Design review: a nanobody against the ribonuclease P protein component

The target is the protein component of ribonuclease P, the enzyme that trims precursor tRNAs, from Hyphomicrobiales. The site covers a face of its beta sheet and the neighbouring helices and loops, mixing hydrophobic side chains with lysines and arginines.

Target sequence: MERLLRRRDFLSAAKGRFVPQAGVLLQGRDRADDAPPRVGFTCTKKLGNAVARNRIRRRIKEAARLVMADVARPGFDYVLIGREASKTRAFEALKKDIISAVSKLHATPGVGDTRTKR

Starting nanobody sequence: QVQLVESGGGPVEAGGSLRLSCAASGRTFSLSFMAWFRQAPGKEREFLSVLFPDYDFESIADSVKGRFTMSRDPAKITVYLQMNGLKPEDTAVYYCAAGNYRNSVLNGTESDFDDWGQGTQVTVSS

In silico complex, binder last:
Amino acid sequence: MERLLRRRDFLSAAKGRFVPQAGVLLQGRDRADDAPPRVGFTCTKKLGNAVARNRIRRRIKEAARLVMADVARPGFDYVLIGREASKTRAFEALKKDIISAVSKLHATPGVGDTRTKR
Amino acid sequence: QVQLVESGGGPVEAGGSLRLSCAASGRTFSLSFMAWFRQAPGKEREFLSVLFPDYDFESIADSVKGRFTMSRDPAKITVYLQMNGLKPEDTAVYYCAAGNYRNSVLNGTESDFDDWGQGTQVTVSS
Repeated sequence: MERLLRRRDFLSAAKGRFVPQAGVLLQGRDRADDAPPRVGFTCTKKLGNAVARNRIRRRIKEAARLVMADVARPGFDYVLIGREASKTRAFEALKKDIISAVSKLHATPGVGDTRTKR
Repeated sequence: QVQLVESGGGPVEAGGSLRLSCAASGRTFSLSFMAWFRQAPGKEREFLSVLFPDYDFESIADSVKGRFTMSRDPAKITVYLQMNGLKPEDTAVYYCAAGNYRNSVLNGTESDFDDWGQGTQVTVSS
């Protein structure tokens, strides 16, 4: 699974659709290409100091590493956004949040997303 | 059931700045997200930005990125739109909108939002 590492790529993913869950907020965008999926991880500065934010990101990143290959699609960028609850939510629940969010995103075609092409 | 009141609009010279406010009141604290839209004369409402308070996360449309910033008052259900470098094409009625997580996928369109304010006019002179 490729990573979203550039700030610009994160901001481009923000134009997509949002799927909130209890432990993560998913953003997904159709790039309209056949390149491998990419996943980014972010956590607002207001969720605490650097140690707290790194813990949240690490937990979400590890959960995504274990499950994203099963649900991600070529041509998509994904961003997983952490919240305070992400820090203490059971790790298995975080994995289920990610699976559910990505599955819902792909099960519900966006009206605007289908206007341009296949 | 939720009332939204925008304020802070008015006339401004090109290159100037304005800060819009949207105060939420009413029955429920179940608001899951709030957004700003604008509608220029003869145009459809254009999405500008969305805020997810539970994630302290905001996203802003490319058309105004770098000039507009959305924020909130953590002590109140109030959101702001800071608008810098205003241009005559920013002239529009600016609307605040709110919704909840009942829908599982949000497309960034008007139909995602249940409650709307009355709007505040921003007029940018050249």

All structures here, and all judgments of whether a mutation helps, hurts or changes nothing, are computed rather than measured. Residues are numbered sequentially along each chain, without an antibody numbering scheme.

At the start, the binder's CDR2 loop sets Phe52 and Phe57 against target Phe18 and Leu25, with binder Asp54 and Asp56 beside target Arg83 and Lys46, respectively. In CDR3, binder Val105 lies among target Arg17, Val19, Lys104, Leu105 and Thr108, and binder Leu106 shares a backbone hydrogen bond with target Phe18. Each design is made from the running best, initially this sequence.

Design 1. My read on p.Tyr55Ala, p.Asp56Glu and p.Leu106Ile: probably no real difference in predicted affinity. Binder Ala55 gives up the tyrosine's hydrogen bonds to the backbone of target Gln21 and Val24, and its packing on Val24 and Leu25. Binder Glu56 adds a backbone hydrogen bond to target Thr44, and binder Ile106 reaches target Pro20. Gains may offset losses, and the start remains the running best.

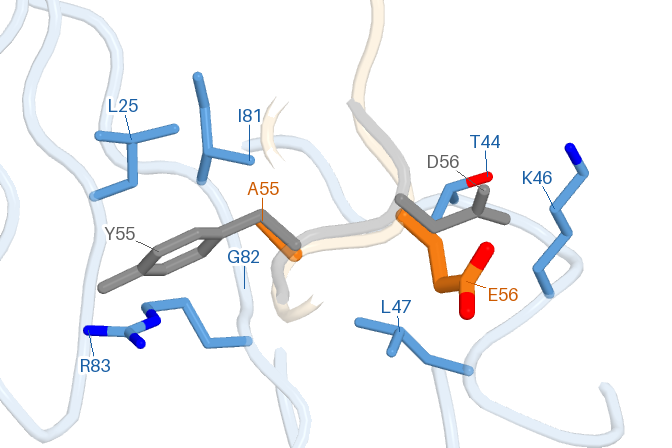
p.Tyr55Ala and p.Asp56Glu near target Leu25, Thr44 and Lys46, with old side chains gray, new ones orange and target residues blue. Throughout, dashed lines are the polar contacts of just the one model drawn; the discussion ignores those that don't recur across predictions.

Design 2. Assessed p.Ser104Gly, p.Leu106Ile and p.Gly108Leu; the binder is predicted to outperform the running best. Binder Gly104 loses the serine's contact with target Lys104. Binder Ile106 keeps the backbone hydrogen bond but moves its packing from target Phe18 to Pro20, while binder Leu108 covers target Phe18, where glycine made no stable contact. Fuller burial of this hydrophobic patch plausibly helps. All three mutations carry forward.

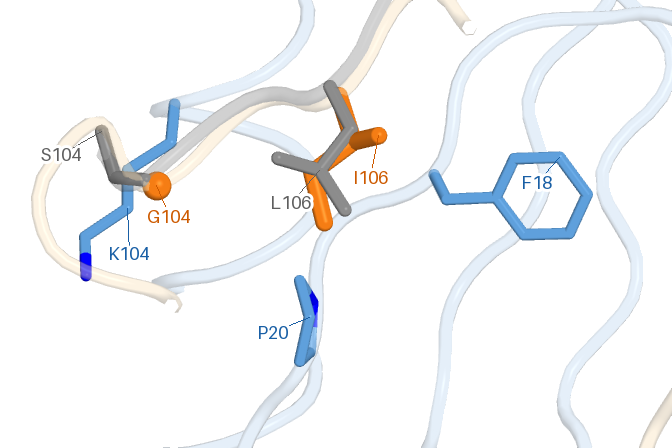
p.Leu106Ile and p.Ser104Gly beside target Phe18, Pro20 and Lys104.

Design 3. With p.Phe57Ile and p.Val105Gly, this binder is expected to grip the target far worse. Previously, binder Phe57 lay against target Phe18, Leu25, Gln27 and Ile81, and binder Val105 against target Arg17, Val19, Lys104 and Thr108. The variant cannot be placed reliably, so lost packing in both loops is only an inference. Neither mutation is kept.

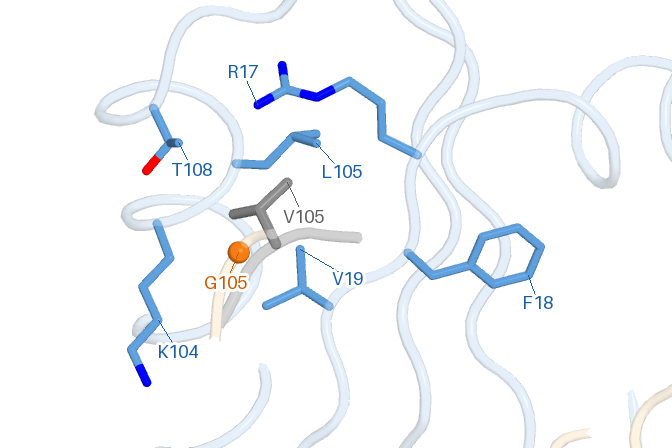
p.Val105Gly laid onto the earlier pose, among target Arg17, Val19 and Thr108.

Design 4. Logged p.Tyr55Phe and p.Asn107Glu. Predicted affinity for the target: improved. Without the hydroxyl, binder Phe55 loses the hydrogen bond to target Gln21 and trades contact with Pro20 for Ile81 and Gly82. Binder Glu107 still rests on target Arg17 and now forms a salt bridge with it. The repacked ring, the charge pair or both could be responsible, and both mutations carry forward.

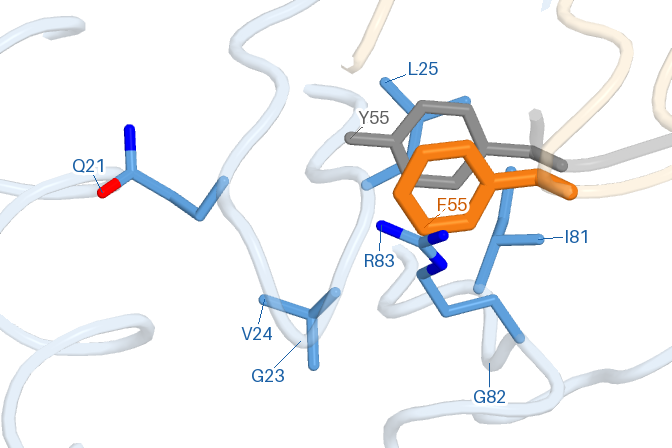
p.Tyr55Phe near target Gln21, Leu25, Ile81 and Arg83.

Design 5. A note on p.Leu31Ile: it weakens computed affinity for the target. In CDR1, binder Leu31 only grazed target Arg83, and isoleucine makes no lasting contact, although binder Phe55 picks up target Pro20. These small changes do not explain the loss. Design 4 stands.

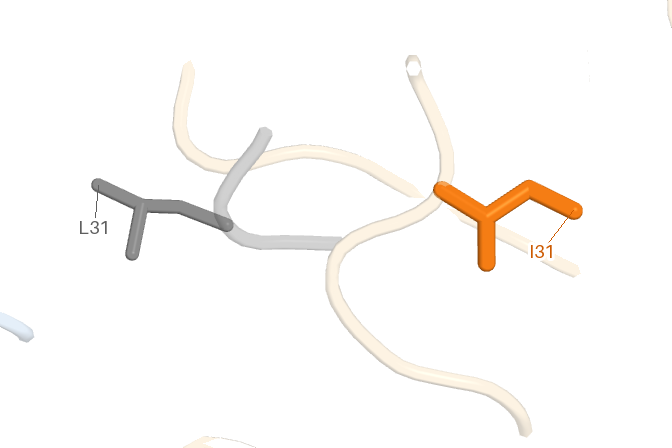
p.Leu31Ile, with the old binder laid onto the new pose and no target residue close enough to draw.

Design 6. For p.Phe55Leu, p.Asp56Ser and p.Ile106Arg, the call on predicted binding is greatly weakened relative to the running best. No trustworthy complex emerges. Serine cannot reproduce the salt bridge from binder Asp56 to target Lys46. Arginine brings a positive charge to an already basic site, where binder Ile106 lay on target Phe18 and Pro20, and binder position 55 loses its ring. Any of these may contribute, and all are discarded.

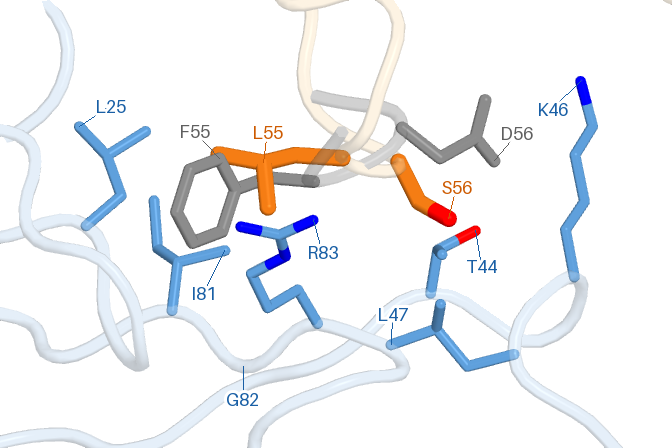
p.Phe55Leu and p.Asp56Ser laid onto the earlier pose, near target Leu25, Thr44 and Lys46.

Design 7. My read on p.Leu31Phe, p.Phe55Ala and p.Phe57Ile: probably a large loss in predicted affinity. Binder Phe31 finds no stable partner, Ala55 only brushes the target, and Ile57 keeps target Ile81 but loses Phe18 and Leu25. The salt bridge from binder Asp56 to target Lys46 also goes. Since design 1 tolerated Ala55, albeit in another background, suspicion falls on removing binder Phe57, or both rings together. Nothing carries forward.

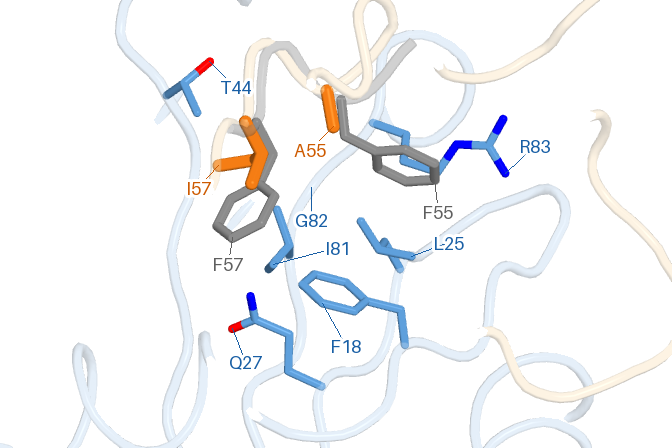
p.Phe55Ala and p.Phe57Ile near target Phe18, Leu25 and Ile81.

Design 8. Assessed p.Phe52Trp, p.Phe55Asp and p.Phe57Ser; the modelled binder falls far short of the running best. All three binder phenylalanines touched target Leu25, and between them they covered target Phe18 and Ile81. The new arrangement is uncertain, but enlarging one ring and swapping two for small polar groups probably dismantles this hydrophobic cluster. Design 4 stays in place.

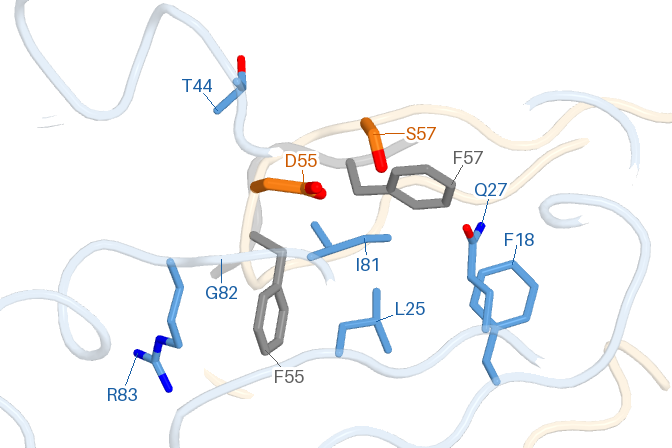
p.Phe55Asp and p.Phe57Ser laid onto the earlier pose, near target Phe18, Leu25 and Ile81.

Design 9. With p.Leu31Ile, p.Ser32Phe and p.Asn103Asp, this binder is predicted to grip the target about the same. Two previously idle positions engage: binder Phe32 meets target Pro20, and binder Asp103 forms a salt bridge with target Lys104. However, binder Ile31 stays clear of the target, Phe57 loses target Leu25, and binder Val105 loses target Leu105. The exchange appears even, and the mutations are not kept.

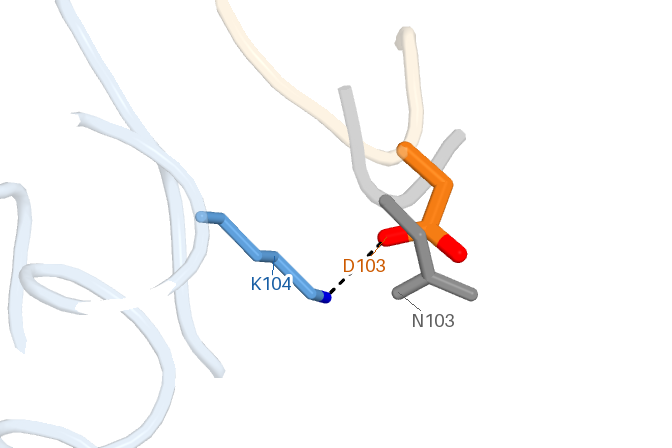
p.Asn103Asp beside target Lys104.

Design 10. Logged p.Val105Glu. Computed affinity for the target: worsened. Binder Glu105 gains a salt bridge with target Arg17 and a hydrogen bond to Thr108, but loses valine's packing on target Val19, Lys104 and Leu105. The binder shifts, pairing its Glu58 with target Lys46 and breaking its Asp54 salt bridge with target Arg83. The new polar contacts apparently cannot replace a snug nonpolar fit, so valine stays.

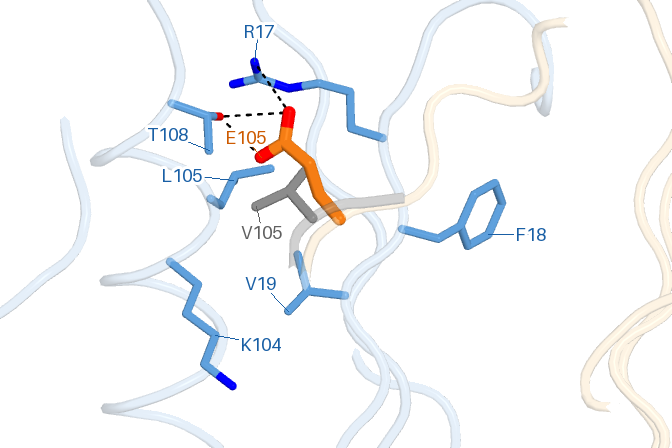
p.Val105Glu among target Arg17, Val19, Lys104 and Thr108.

Design 11. A note on p.Phe52Leu, p.Asp54Ser and p.Ser59Gly: together they sharply weaken predicted affinity. Binder Leu52 no longer reaches target Phe18 and Leu25, and binder Ser54 lacks the charge that paired with target Arg83. Binder position 59 makes only glancing contact either way, so the first two mutations are the likelier causes, though neither is isolated. All three are dropped.

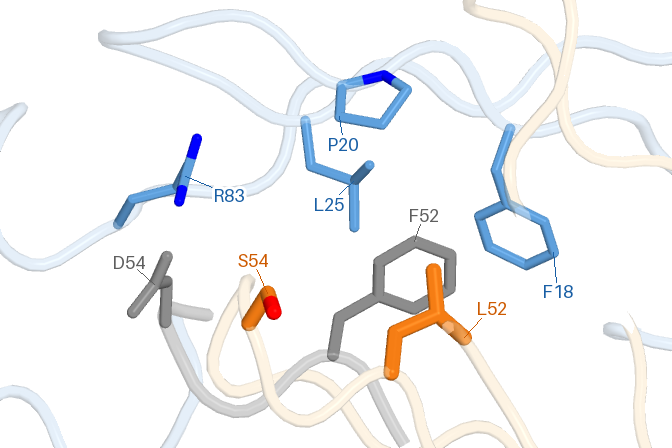
p.Phe52Leu and p.Asp54Ser near target Phe18, Leu25 and Arg83.

Design 12. For p.Arg102Thr, the call on modelled binding is improved relative to the running best. Neither side chain at this CDR3 position touches the target consistently. Elsewhere, binder Phe52, Phe55 and Tyr101 gain contacts with target Pro20, Gly23 and Gln21, respectively. The effect looks indirect: the loop may settle better, or shedding a positive charge may ease the approach to a basic surface. Thr102 carries forward.

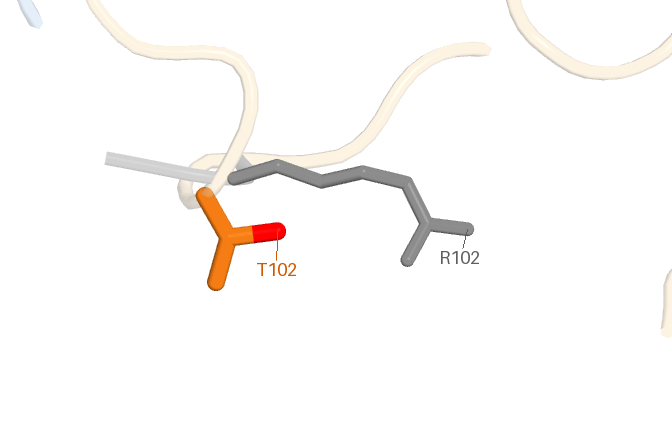
p.Arg102Thr, with no target residue close enough to draw.

Design 13. My read on p.Tyr101Phe: probably a loss in predicted affinity. Binder Phe101 keeps target Pro20 but loses Gln21, and the contacts just gained by binder Phe52 and Phe55 disappear. The tyrosine hydroxyl may help seat this edge of the interface. Design 12 remains the running best.

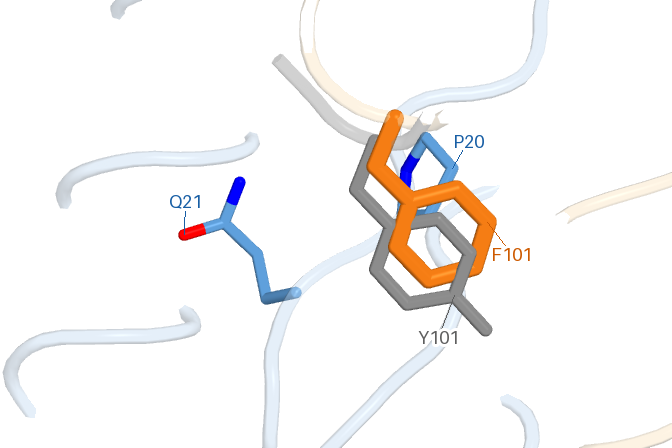
p.Tyr101Phe beside target Pro20 and Gln21.

Design 14. Assessed p.Pro53Leu, p.Phe55Asn and p.Glu58Ala; the binder is predicted to outperform the running best. Binder Asn55 exchanges the ring's broad packing for hydrogen bonds to target Thr44 and Gly82 and contact with Leu47. Binder Leu53 makes a backbone hydrogen bond to target Lys46, which proline did not, while binder position 58 stays out of contact. The pose shifts, and binder Phe57 leaves target Leu25 for Thr42 and Thr44. Removing proline may let CDR2 refit, but no single mutation can take the credit. All three carry forward.

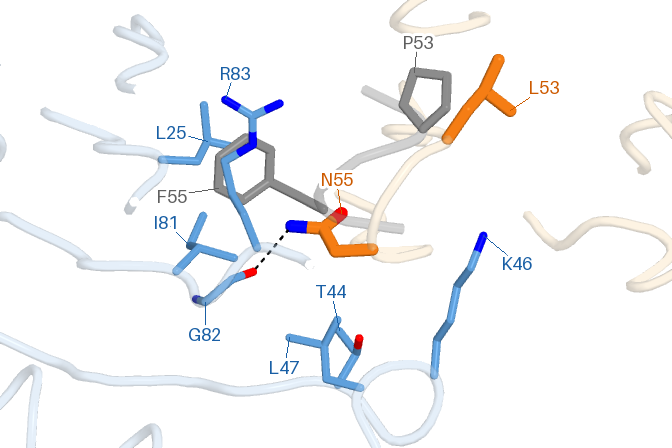
p.Phe55Asn and p.Pro53Leu near target Thr44, Lys46, Leu47 and Gly82.

Design 15. With p.Asp54Ala, p.Asp56Ala and p.Gly104Arg, this binder is expected to grip the target far worse. The alanines remove the binder's salt bridges to target Arg83 and Lys46, and arginine adds bulk and positive charge where binder Gly104 skimmed target Phe18 and Pro20. Poorer charge matching is a reasonable guess, with no dependable structure to confirm it. Design 14 stands.

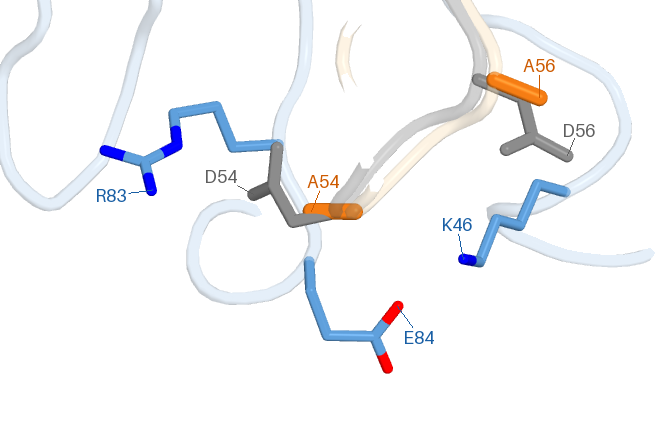
p.Asp54Ala and p.Asp56Ala laid onto the earlier pose, near target Lys46, Arg83 and Glu84.

Design 16. Logged p.Leu53Ile and p.Val105Ile. Predicted affinity for the target: much worsened. The binder moves, and neither isoleucine holds a stable contact. Target Lys46 loses its bonds to binder residues 53 and 56, and valine's packing on target Arg17, Val19 and Thr108 is gone. Beta branching may disturb CDR2, or isoleucine may be too large for valine's niche. Neither mutation is kept.

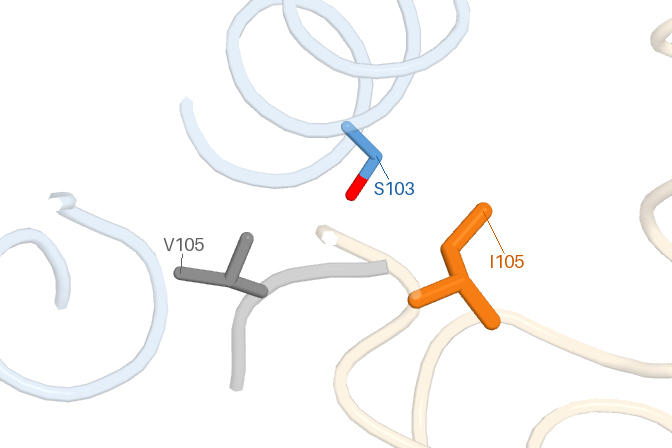
p.Val105Ile near target Ser103, with the old binder laid onto the new pose.

Design 17. A note on p.Asp54Tyr, p.Ser59Arg and p.Glu107Arg: they greatly weaken computed affinity. Binder Asp54 and Glu107 had paired with target Arg83 and Arg17, while binder Ser59 lightly touched target Phe18 and Gln27. The variant's placement is unresolved, but losing two acids and adding two arginines probably creates repulsion. The mutations are discarded.

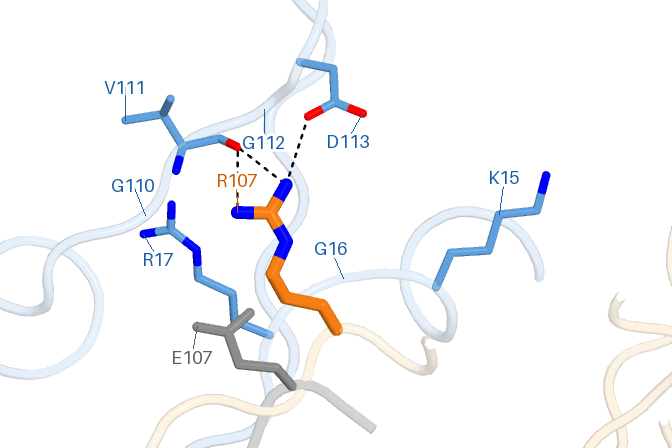
p.Glu107Arg laid onto the earlier pose, near target Arg17 and Val111.

Design 14 is the overall best and is predicted to bind far better than the start. It carries p.Pro53Leu, p.Tyr55Asn, p.Glu58Ala, p.Arg102Thr, p.Ser104Gly, p.Leu106Ile, p.Asn107Glu and p.Gly108Leu, and its interface is modelled with confidence.

Final sequence: QVQLVESGGGPVEAGGSLRLSCAASGRTFSLSFMAWFRQAPGKEREFLSVLFLDNDFASIADSVKGRFTMSRDPAKITVYLQMNGLKPEDTAVYYCAAGNYTNGVIELTESDFDDWGQGTQVTVSS

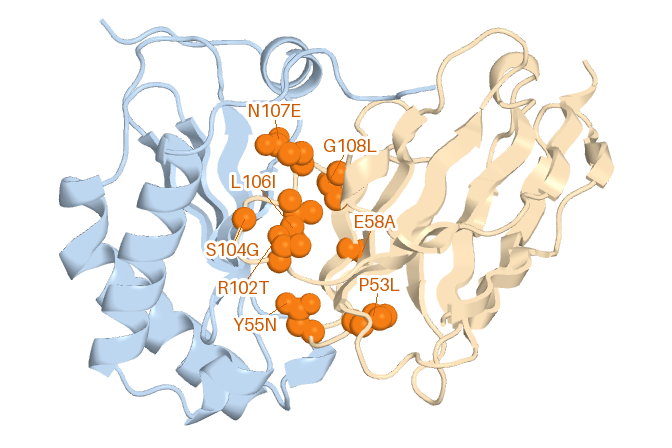
The whole final complex, with the target pale blue, the binder pale orange and side chains that differ from the start as orange spheres.

Against this target, the predictions favor a hydrophobic center bordered by acids. Binder Phe52, Phe57, Ile106 and Leu108 gather around target Phe18, with Ile106 also bonding to its backbone. Binder Asp54, Asp56 and Glu107 pair with target Arg83, Lys46 and Arg17, respectively. Support for both features comes from grouped mutations, so individual contributions remain uncertain.

Single mutations favor valine over glutamate at binder position 105, tyrosine over phenylalanine at 101, threonine over arginine at 102 and leucine over isoleucine at 31. The last two show that residues with little or no contact can matter. Binder position 55 is more adaptable, accepting either a packing ring or, alongside Leu53 and Ala58, a hydrogen-bonding asparagine.

The predictions argue against replacing the binder's rings at 52 and 57, removing its paired acids, adding arginines near the site, or departing from a compact, nonpolar valine at 105.